# Redesigning a minibinder for a Gnk2-homologous domain protein

A tryptophan, set in a strand among other aromatic residues, marks this site on a Gnk2-homologous domain-containing protein from the gourd family, Cucurbitaceae. Every structure here is modelled, and each effect on binding comes from computation rather than experiment.

Target sequence: MKLSKSTTFITLQCFFLISPLAFGDDIITDSSFLFHICSSFDNYTSNSPYASNLNQALDQLISNSPPSGFGLSSVRKDDDLQNQVNGLALCRGDVSSADCKNCVATASQEIQERCPNRKGAAIWYDFCLLKYSNTKFFGKIDNRNKFYMWNLQERDDEPEVFNKQVKRLLISLSEKVEGTKNLYVIGEVEMRTKGMEKLYGLVQCSRDLSSNACKKCLQIAIGELPNCCNDKIGGRVVGGSCNFRYELYPIVDAQK

Starting minibinder, 63 residues: MRRRYLIAINNIDDDDGRTVEVLVIIRYDDDGGRRRERRARVRLPSSPGRFTASEVERAALAQ

The predicted pose of the binder on its target:
Amino acid sequence: MKLSKSTTFITLQCFFLISPLAFGDDIITDSSFLFHICSSFDNYTSNSPYASNLNQALDQLISNSPPSGFGLSSVRKDDDLQNQVNGLALCRGDVSSADCKNCVATASQEIQERCPNRKGAAIWYDFCLLKYSNTKFFGKIDNRNKFYMWNLQERDDEPEVFNKQVKRLLISLSEKVEGTKNLYVIGEVEMRTKGMEKLYGLVQCSRDLSSNACKKCLQIAIGELPNCCNDKIGGRVVGGSCNFRYELYPIVDAQK
Amino acid sequence: MRRRYLIAINNIDDDDGRTVEVLVIIRYDDDGGRRRERRARVRLPSSPGRFTASEVERAALAQ
């Protein structure tokens, strides 16, 4: 922190209040939860055909996604297209089948509690993404359901060089995705700064996308680096079809 | 090394065409090792360039 003693002098008392307010802040009981988005347009009624189809679609995802880390579901009764529910679950590429199942099961319960009676919603955890909609979204890049995360700590040494290294790593990973079956790539580079620092990256797409669509999705997300993440020592752009992450520490824990 | 993170979402609620409301969530580990969060809603100008991380941080911390 540096100072701040210019403009932050005016906010010094506010800073002290923020620090004591840490005692009043909410305690997170599930630290793997990231975020959720509810559709604001359409609701369904309890005990409706849509409600029944949604429960079936989510149960199918809990069953069919853990073996490969990815699953799709579409549920309707006969030709009742207006009540069709379409769902998708994706686990991070390094996650075991057991952890994937636990994440998707938790997500299935939480998405209904956090987005009651909505015909569409998305929820993200460190280990998985779950989403559903009354529209058939499979294969289409989802740029509407997205959020950003960045580390509050900034790079203090040559941030312009650091930002270019982040972009270069993430672009390199996004280009390798076409050579993978899981649309998931991790990598690292050594940064030639004072001390031997490593920069770690992760990119992943949901597997309803073609390899070409996945690359496009990631390129769009990487293009947002100047807004979300410049000068920050860690960041993520998390969307409904693809995401990236960079950190100065390993993202994938070998013990997991 | 699990650091403080800020989560920001573009256009989460009503938009009057000149501003956007952004939900900001700050997550951190307290001195007892418990994970905590603070939520804030900040209103920022709606523009083609979108907000930047620095603008969102400044608005959220000013509350």
């Amino acid at each position: 922190m540096k100072l701040s003693k210019s403009t932050t002098f005016i906010t010094l008392q506010c800073f002290f209040l923020i620090s004591p307010l840490a005692f009043g802040d909410d305690i997170i009981t599930d630290s793997s939860f990231l975020f959720h988005i509810c559709s604001s347009f359409d609701n369904y009624t309890s005990n409706s055909p849509y409600a029944s189809n949604l429960n079936q679609a989510l149960d199918q995802l809990i069953s069919n996604s853990p073996p490969s880390g990815f699953g799709l579901s579409s549920v309707r009764k006969d030709d009742d297209l207006q009540n069709q529910v379409n769902g998708l679950a994706l686990c991070r590429g390094d996650v075991s089948s057991a952890d994937c199942k636990n994440c998707v099961a938790t997500a299935s319960q939480e998405i209904q509690e956090r987005c009651p009676n909505r015909k569409g919603a998305a929820i993200w955890y460190d280990f998985c993404l779950l989403k559903y909609s009354n529209t058939k979204f499979f294969g289409k890049i989802d740029n509407r359901n997205k959020f950003y995360m960045w580390n509050l700590q900034e790079r203090d040494d040559e941030p312009e060089v650091f930002n270019k290294q982040v972009k270069r790593l993430l672009i390199s990973l996004s280009e390798k995705v076409e050579g993978t079956k899981n649309l998931y790539v991790i990598g690292e580079v050594e940064m030639r700064t004072k001390g031997m620092e490593k920069l770690y990256g992760l990119v992943q797409c949901s597997r309803d996308l073609s390899s070409n669509a996945c690359k496009k999705c990631l390129q769009i997300a990487i293009g947002e680096l100047p807004n979300c993440c410049n000068d920050k020592i860690g960041g993520r752009v998390v969307g409904g079809s693809c995401n990236f992450r960079y950190e100065l520490y390993p993202i994938v824990d070998a013990q997991k | 090394m699990r650091r403080r993170y800020l989560i920001a979402i573009n256009n989460i609620d009503d938009d009057d065409g000149r501003t956007v409301e952004v939900l900001v969530i700050i997550r951190y580990d307290d001195d007892g090792g418990r994970r905590r969060e603070r939520r804030a809603r900040v209103r920022l100008p709606s523009s083609p360039g979108r907000f930047t991380a620095s603008e969102v941080e400044r608005a959220a911390l000013a509350q």

Each design makes substitutions in the incumbent, the best binder so far, and is compared with it.

## R35Y and R36A

Binder Arg35 pairs backbones with target Ile28 and packs against Ser31. Its neighbour Arg36 lies along target Asp25, Asp26 and Ile27. What follows when they become tyrosine and alanine?

Prediction: The design comes out behind, with no reliable placement on the target. Removing positive charge beside an acidic loop may contribute.

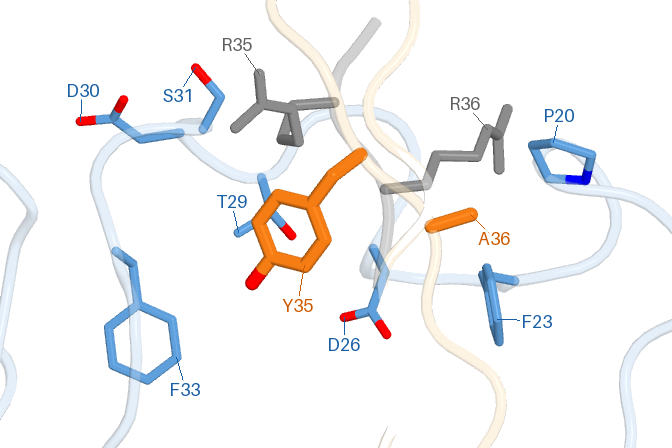
R35Y and R36A near target Asp26, Thr29 and Ser31, with old side chains gray, new ones orange and target residues blue. Dashes in these pictures mark polar contacts in a single prediction; only those that persist from model to model count as bonds in the text.

## I7V and E57A

Ile7, on the binder's first strand, touches target Phe147 and Met149. Glu57, in its helix, hydrogen-bonds to target Trp150 and forms a salt bridge with Lys232. How do smaller side chains fare?

Prediction: This pair also comes out behind, and its pose is uncertain. Alanine cannot make the glutamate's polar bonds, a plausible cost, though neither substitution is tested alone.

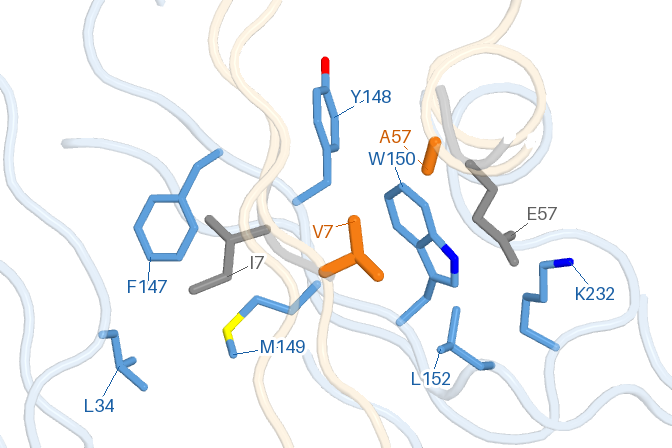
I7V and E57A with target Phe147, Met149, Trp150 and Lys232.

## R2L and E57K

Binder Arg2 has no stable contact, while Glu57 sits near both Lys232 and Glu154 of the target. What do a leucine and a charge reversal bring?

Prediction: The design falls far behind, without a dependable pose. Lysine might suit Glu154, but it would probably repel Lys232.

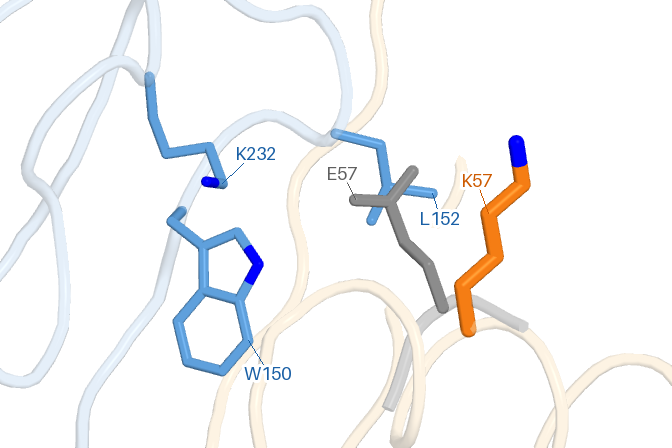
E57K with target Trp150, Leu152 and Lys232.

## A8M and R50H

Binder Ala8 pairs backbones with target Tyr148 and rests against Trp150. Arg50 grazes target Glu224 and Asn227. How do methionine and histidine compare?

Prediction: They come out about level, so the incumbent stays. The binder shifts, Met8 only brushes target Phe147 and Tyr148, and His50 finds no lasting partner. The contacts do not explain the tie.

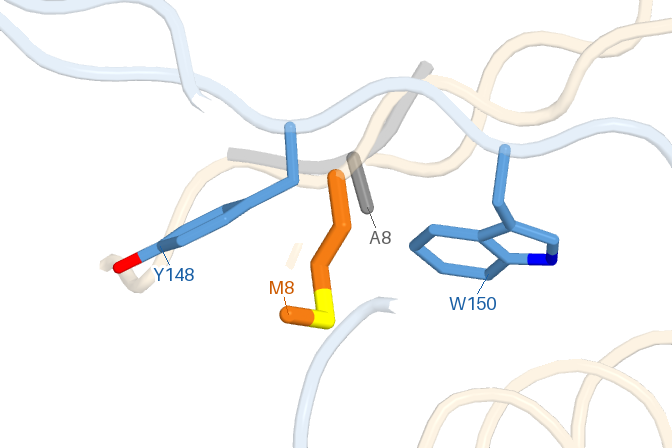
A8M with target Tyr148 and Trp150.

## I7V and I9R

Binder Ile7 touches target Phe147 and Met149, and Ile9 touches Phe35. What happens with valine and arginine here?

Prediction: The design comes out ahead and becomes the incumbent. In a shifted pose, Val7 adds target Phe35 to its partners, Arg9 lies against Phe35 and Ile37, and binder Phe51 meets Tyr148 and Trp150. Arginine's long stem probably serves as hydrophobic packing. Valine's place in this pair suggests that E57A caused the earlier setback.

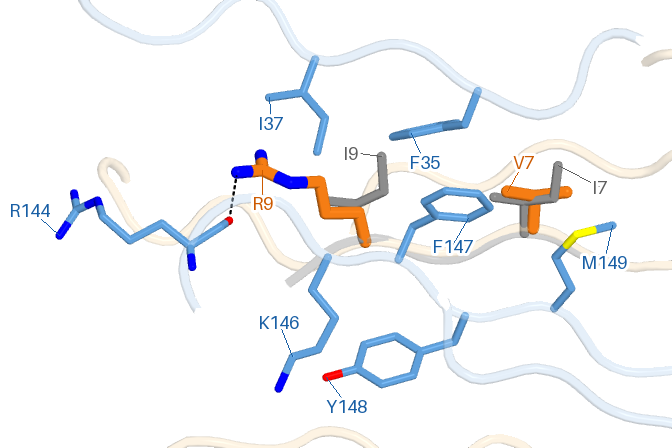
I7V and I9R with target Phe35, Ile37, Phe147 and Met149.

## R4W and R36K

Binder Arg4 packs on target Leu152 and pairs backbones with it. Arg36 hydrogen-bonds to the target's Asp25 backbone and touches Asp26 and Ile27. What do tryptophan and lysine do?

Prediction: They leave the design far behind. Lys36 still lines that loop, but Trp4 loses Leu152, and the displaced binder's Phe51 leaves Tyr148 and Trp150. Disturbed strand pairing is a likely cause.

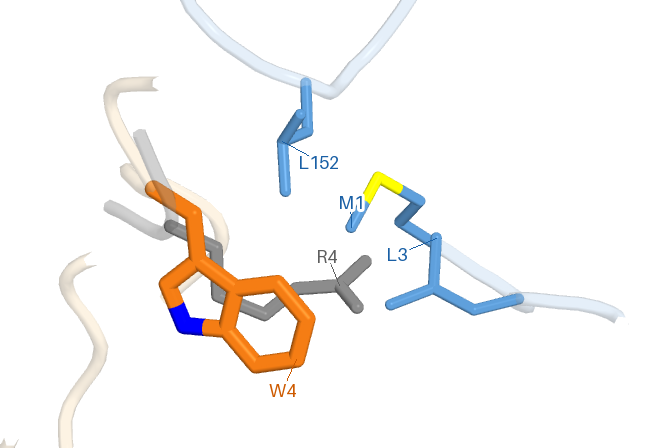
R4W with target Met1, Leu3 and Leu152, the old binder laid onto the new pose.

## R3N and T52V

Binder Arg3 has no regular partner, and Thr52 packs against target Asn227. Where do asparagine and valine leave the design?

Prediction: It comes out ahead, and both substitutions are kept. Asn3 and Val52 merely skim target Tyr249 and Asn227, respectively. The benefit may be indirect: as the pose moves, some contacts lapse, but binder Arg9 reaches target Phe147 and Ile26 reaches Phe23 and Leu152.

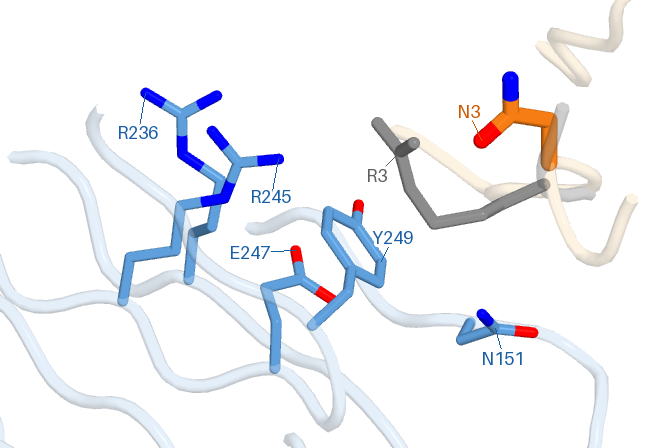
R3N with target Asn151, Glu247 and Tyr249.

## R38K and A53S

Binder Arg38 touches target Phe23 and forms a salt bridge with Asp26. Ala53 packs on target Trp150 and Cys228 and shares a backbone hydrogen bond with Asn227. Do lysine and serine matter?

Prediction: The pair comes out ahead and is carried forward. Lys38 preserves the arginine's contacts, while Ser53 adds hydrogen bonds to the target backbone at Asn227 and Cys228. A small hydroxyl plausibly suits this spot, though the lysine may share the credit.

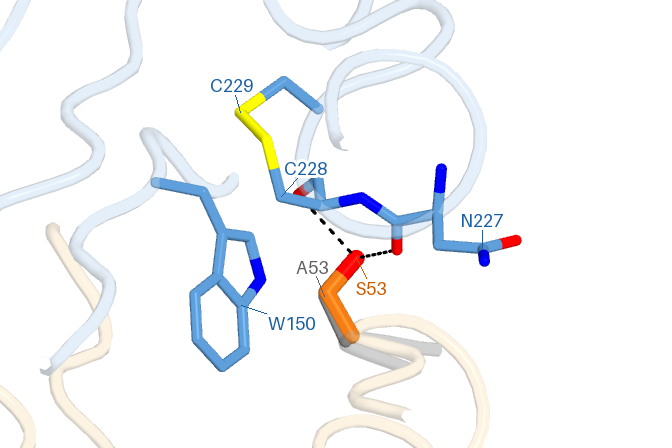
A53S with target Trp150, Asn227 and Cys228.

## R34Y, R35K and R39M

On the binder's third strand, Arg34 touches target Ile28, while Arg35 and Arg39 pair backbones with Thr29 and Gly24. Arg39 also sits near the like-charged target Arg114. What comes of replacing all three?

Prediction: The design ends up far behind. The pose changes and Tyr34 hydrogen-bonds to target Arg236 and Arg245, but Lys35 and Met39 lose contact. The new bonds apparently cannot replace the backbone pairing.

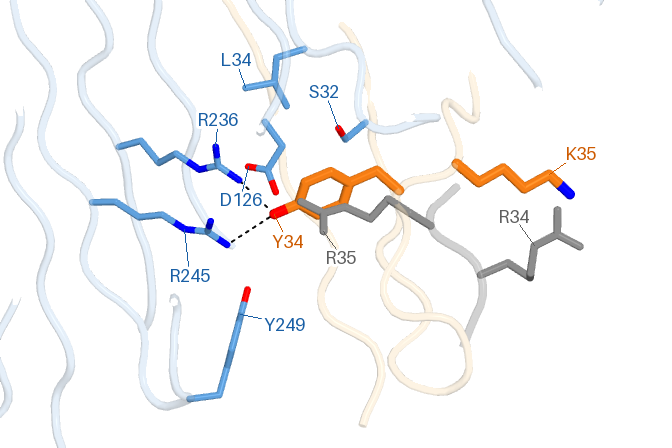
R34Y and R35K with target Leu34, Arg236 and Arg245, the old binder laid onto the new pose.

## Y28W and V56W

Binder Tyr28 hydrogen-bonds to target Asp26, and Val56 rests on Trp150. What is the effect of tryptophan at both?

Prediction: This design comes out far behind. Trp56 still touches target Trp150, but Trp28 has no partner, and the shifted binder loses Thr29 and its Val52 contact with Asn227. The added bulk or missing hydroxyl may be responsible.

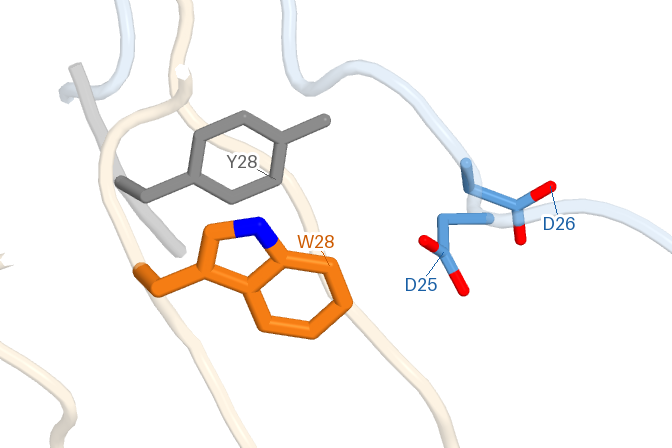
Y28W with target Asp25 and Asp26.

## Y5V, A8E and R36E

Binder Tyr5 covers target Met149, Trp150 and Asn151 and hydrogen-bonds to Glu247. Ala8 adjoins target Tyr148 and Trp150, and Arg36 touches Ile28. How do a valine and two glutamates perform?

Prediction: They come out far behind, with no credible pose. Losing the ring, placing charge against aromatics and bringing an acid near the target's aspartates could each contribute.

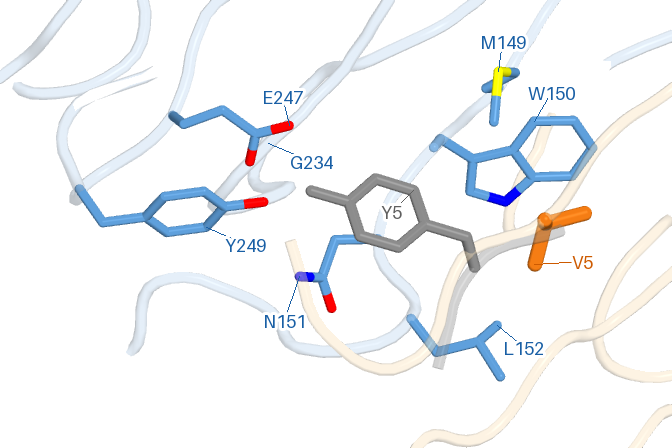
Y5V, laid onto the earlier design's pose, with target Met149, Trp150, Asn151 and Glu247.

## Y5W, L6M and N10I

Binder Tyr5 lies across target Met149 to Asn151 and bonds to Glu247. Leu6 pairs backbones with target Trp150 and touches Leu152, while Asn10 has no steady contact. What do tryptophan, methionine and isoleucine change?

Prediction: The trio comes out ahead, giving a new incumbent. Trp5 trades the hydrogen bond for broader packing that takes in target Gly234, Gly235 and Glu247. Met6 keeps the leucine's contacts, and Ile10 makes none. Glycines leave room for a broad ring, so Trp5 is the likeliest contributor, though it is not tested alone.

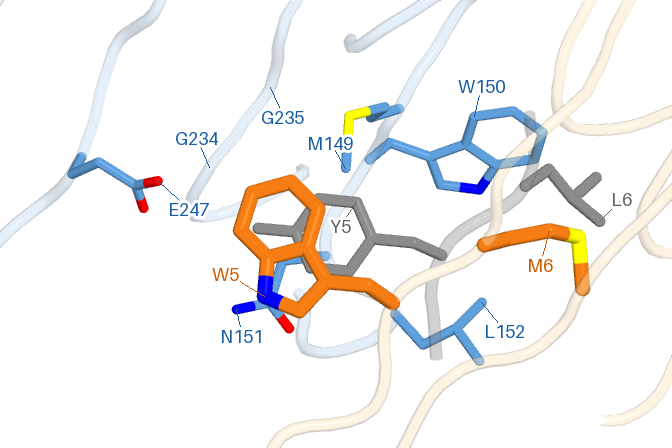
Y5W and L6M with target Met149, Trp150, Leu152, Gly234 and Gly235.

## A8Y and R43F

Binder Ala8 sits against target Tyr148 and Trp150, and Arg43 just reaches Leu17. What happens when both turn aromatic?

Prediction: The design drops far behind. Tyr8 keeps the backbone pairing and packs on both target rings, but Phe43 loses contact, and the shift pulls binder Ile12 and Asp13 off target Arg144. Since methionine is tolerated at position 8, size alone is an unlikely explanation; the rigid ring or R43F may matter.

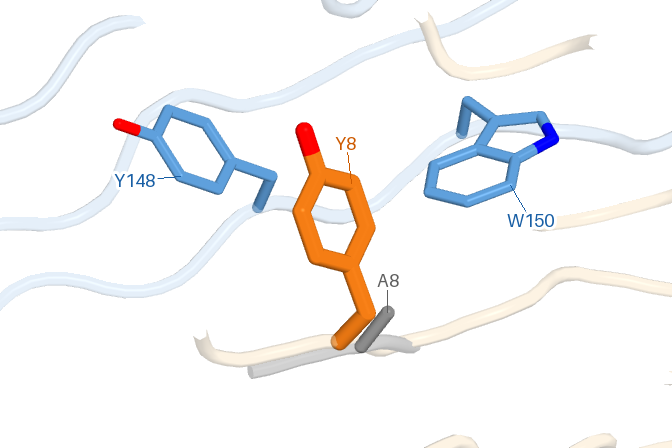
A8Y with target Tyr148 and Trp150.

## V24A and I26Y

On the binder's second strand, Val24 grazes target Phe23 and Ile26 packs against it. How does shrinking one and enlarging the other turn out?

Prediction: The result lies far behind the incumbent. The pose moves and neither new residue holds on to the target, suggesting that the branched aliphatic pair fits Phe23 better.

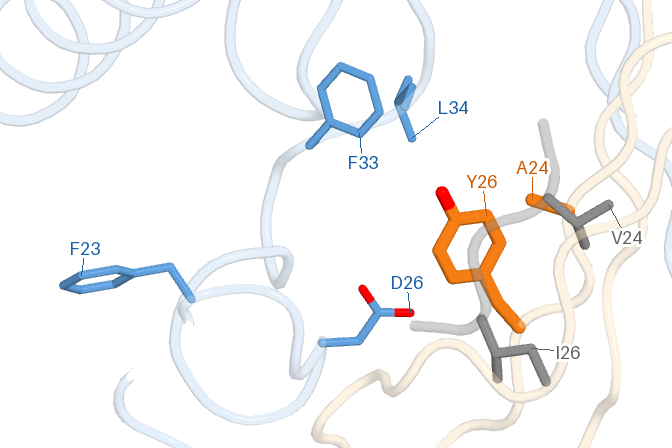
I26Y and V24A with target Phe23, Asp26, Phe33 and Leu34.

## N11L and P48D

Asn11 and Pro48 occupy binder loops without stable target contacts. Do leucine and aspartate make a difference?

Prediction: The design comes out about level and is not kept. Neither new residue engages the target. Binder Arg35 gains hydrogen bonds to the target backbone while Asp13 loses Phe41 and Arg144, changes that may cancel.

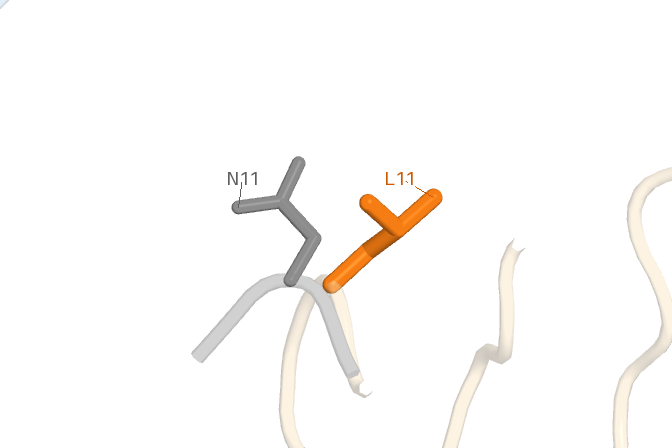
N11L, with no target residue close enough to be drawn.

## What this target wants from a binder

The best design overall carries R3N, Y5W, L6M, I7V, I9R, N10I, R38K, T52V and A53S. It comes out far ahead of the start in the prediction, with a confidently modelled interface.

Final sequence: MRNRWMVARINIDDDDGRTVEVLVIIRYDDDGGRRREKRARVRLPSSPGRFVSSEVERAALAQ

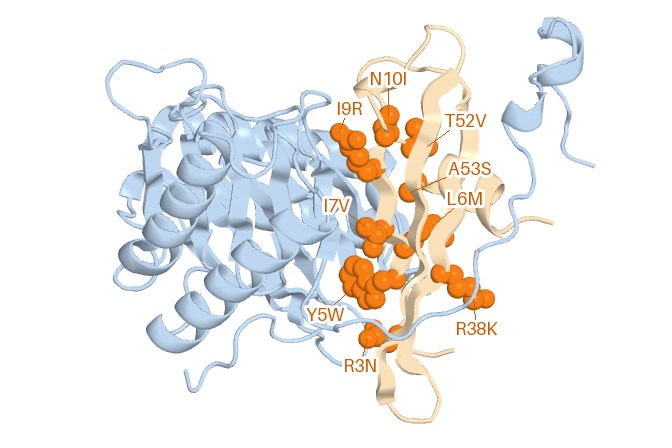
The final complex, with the target pale blue, the binder pale orange and side chains that differ from the start as orange spheres.

The predictions favor a binder whose positions 4, 6 and 8 pair backbones with target Leu152, Trp150 and Tyr148. Along that strand they favor a large aromatic at 5, a flexible hydrophobic residue at 6, a small one at 8, and Val7 with a long-stemmed Arg9 over target Phe35 and Phe147.

Around target Trp150, the preferred binder offers an aromatic at 51, a small hydrogen-bond donor at 53, a compact hydrophobic residue at 56 and an acid at 57 facing Lys232. Its largely basic third strand pairs with the target loop from Gly24 to Thr29, helped by an aliphatic Ile26 on target Phe23 and the Tyr28 hydroxyl at Asp26.

Because substitutions come in groups, the warnings are tentative. The predictions disfavor removing Glu57 or the ring at 5, stripping arginines from positions 34 to 36, and introducing bulky rings at 4, 8, 26 or 56.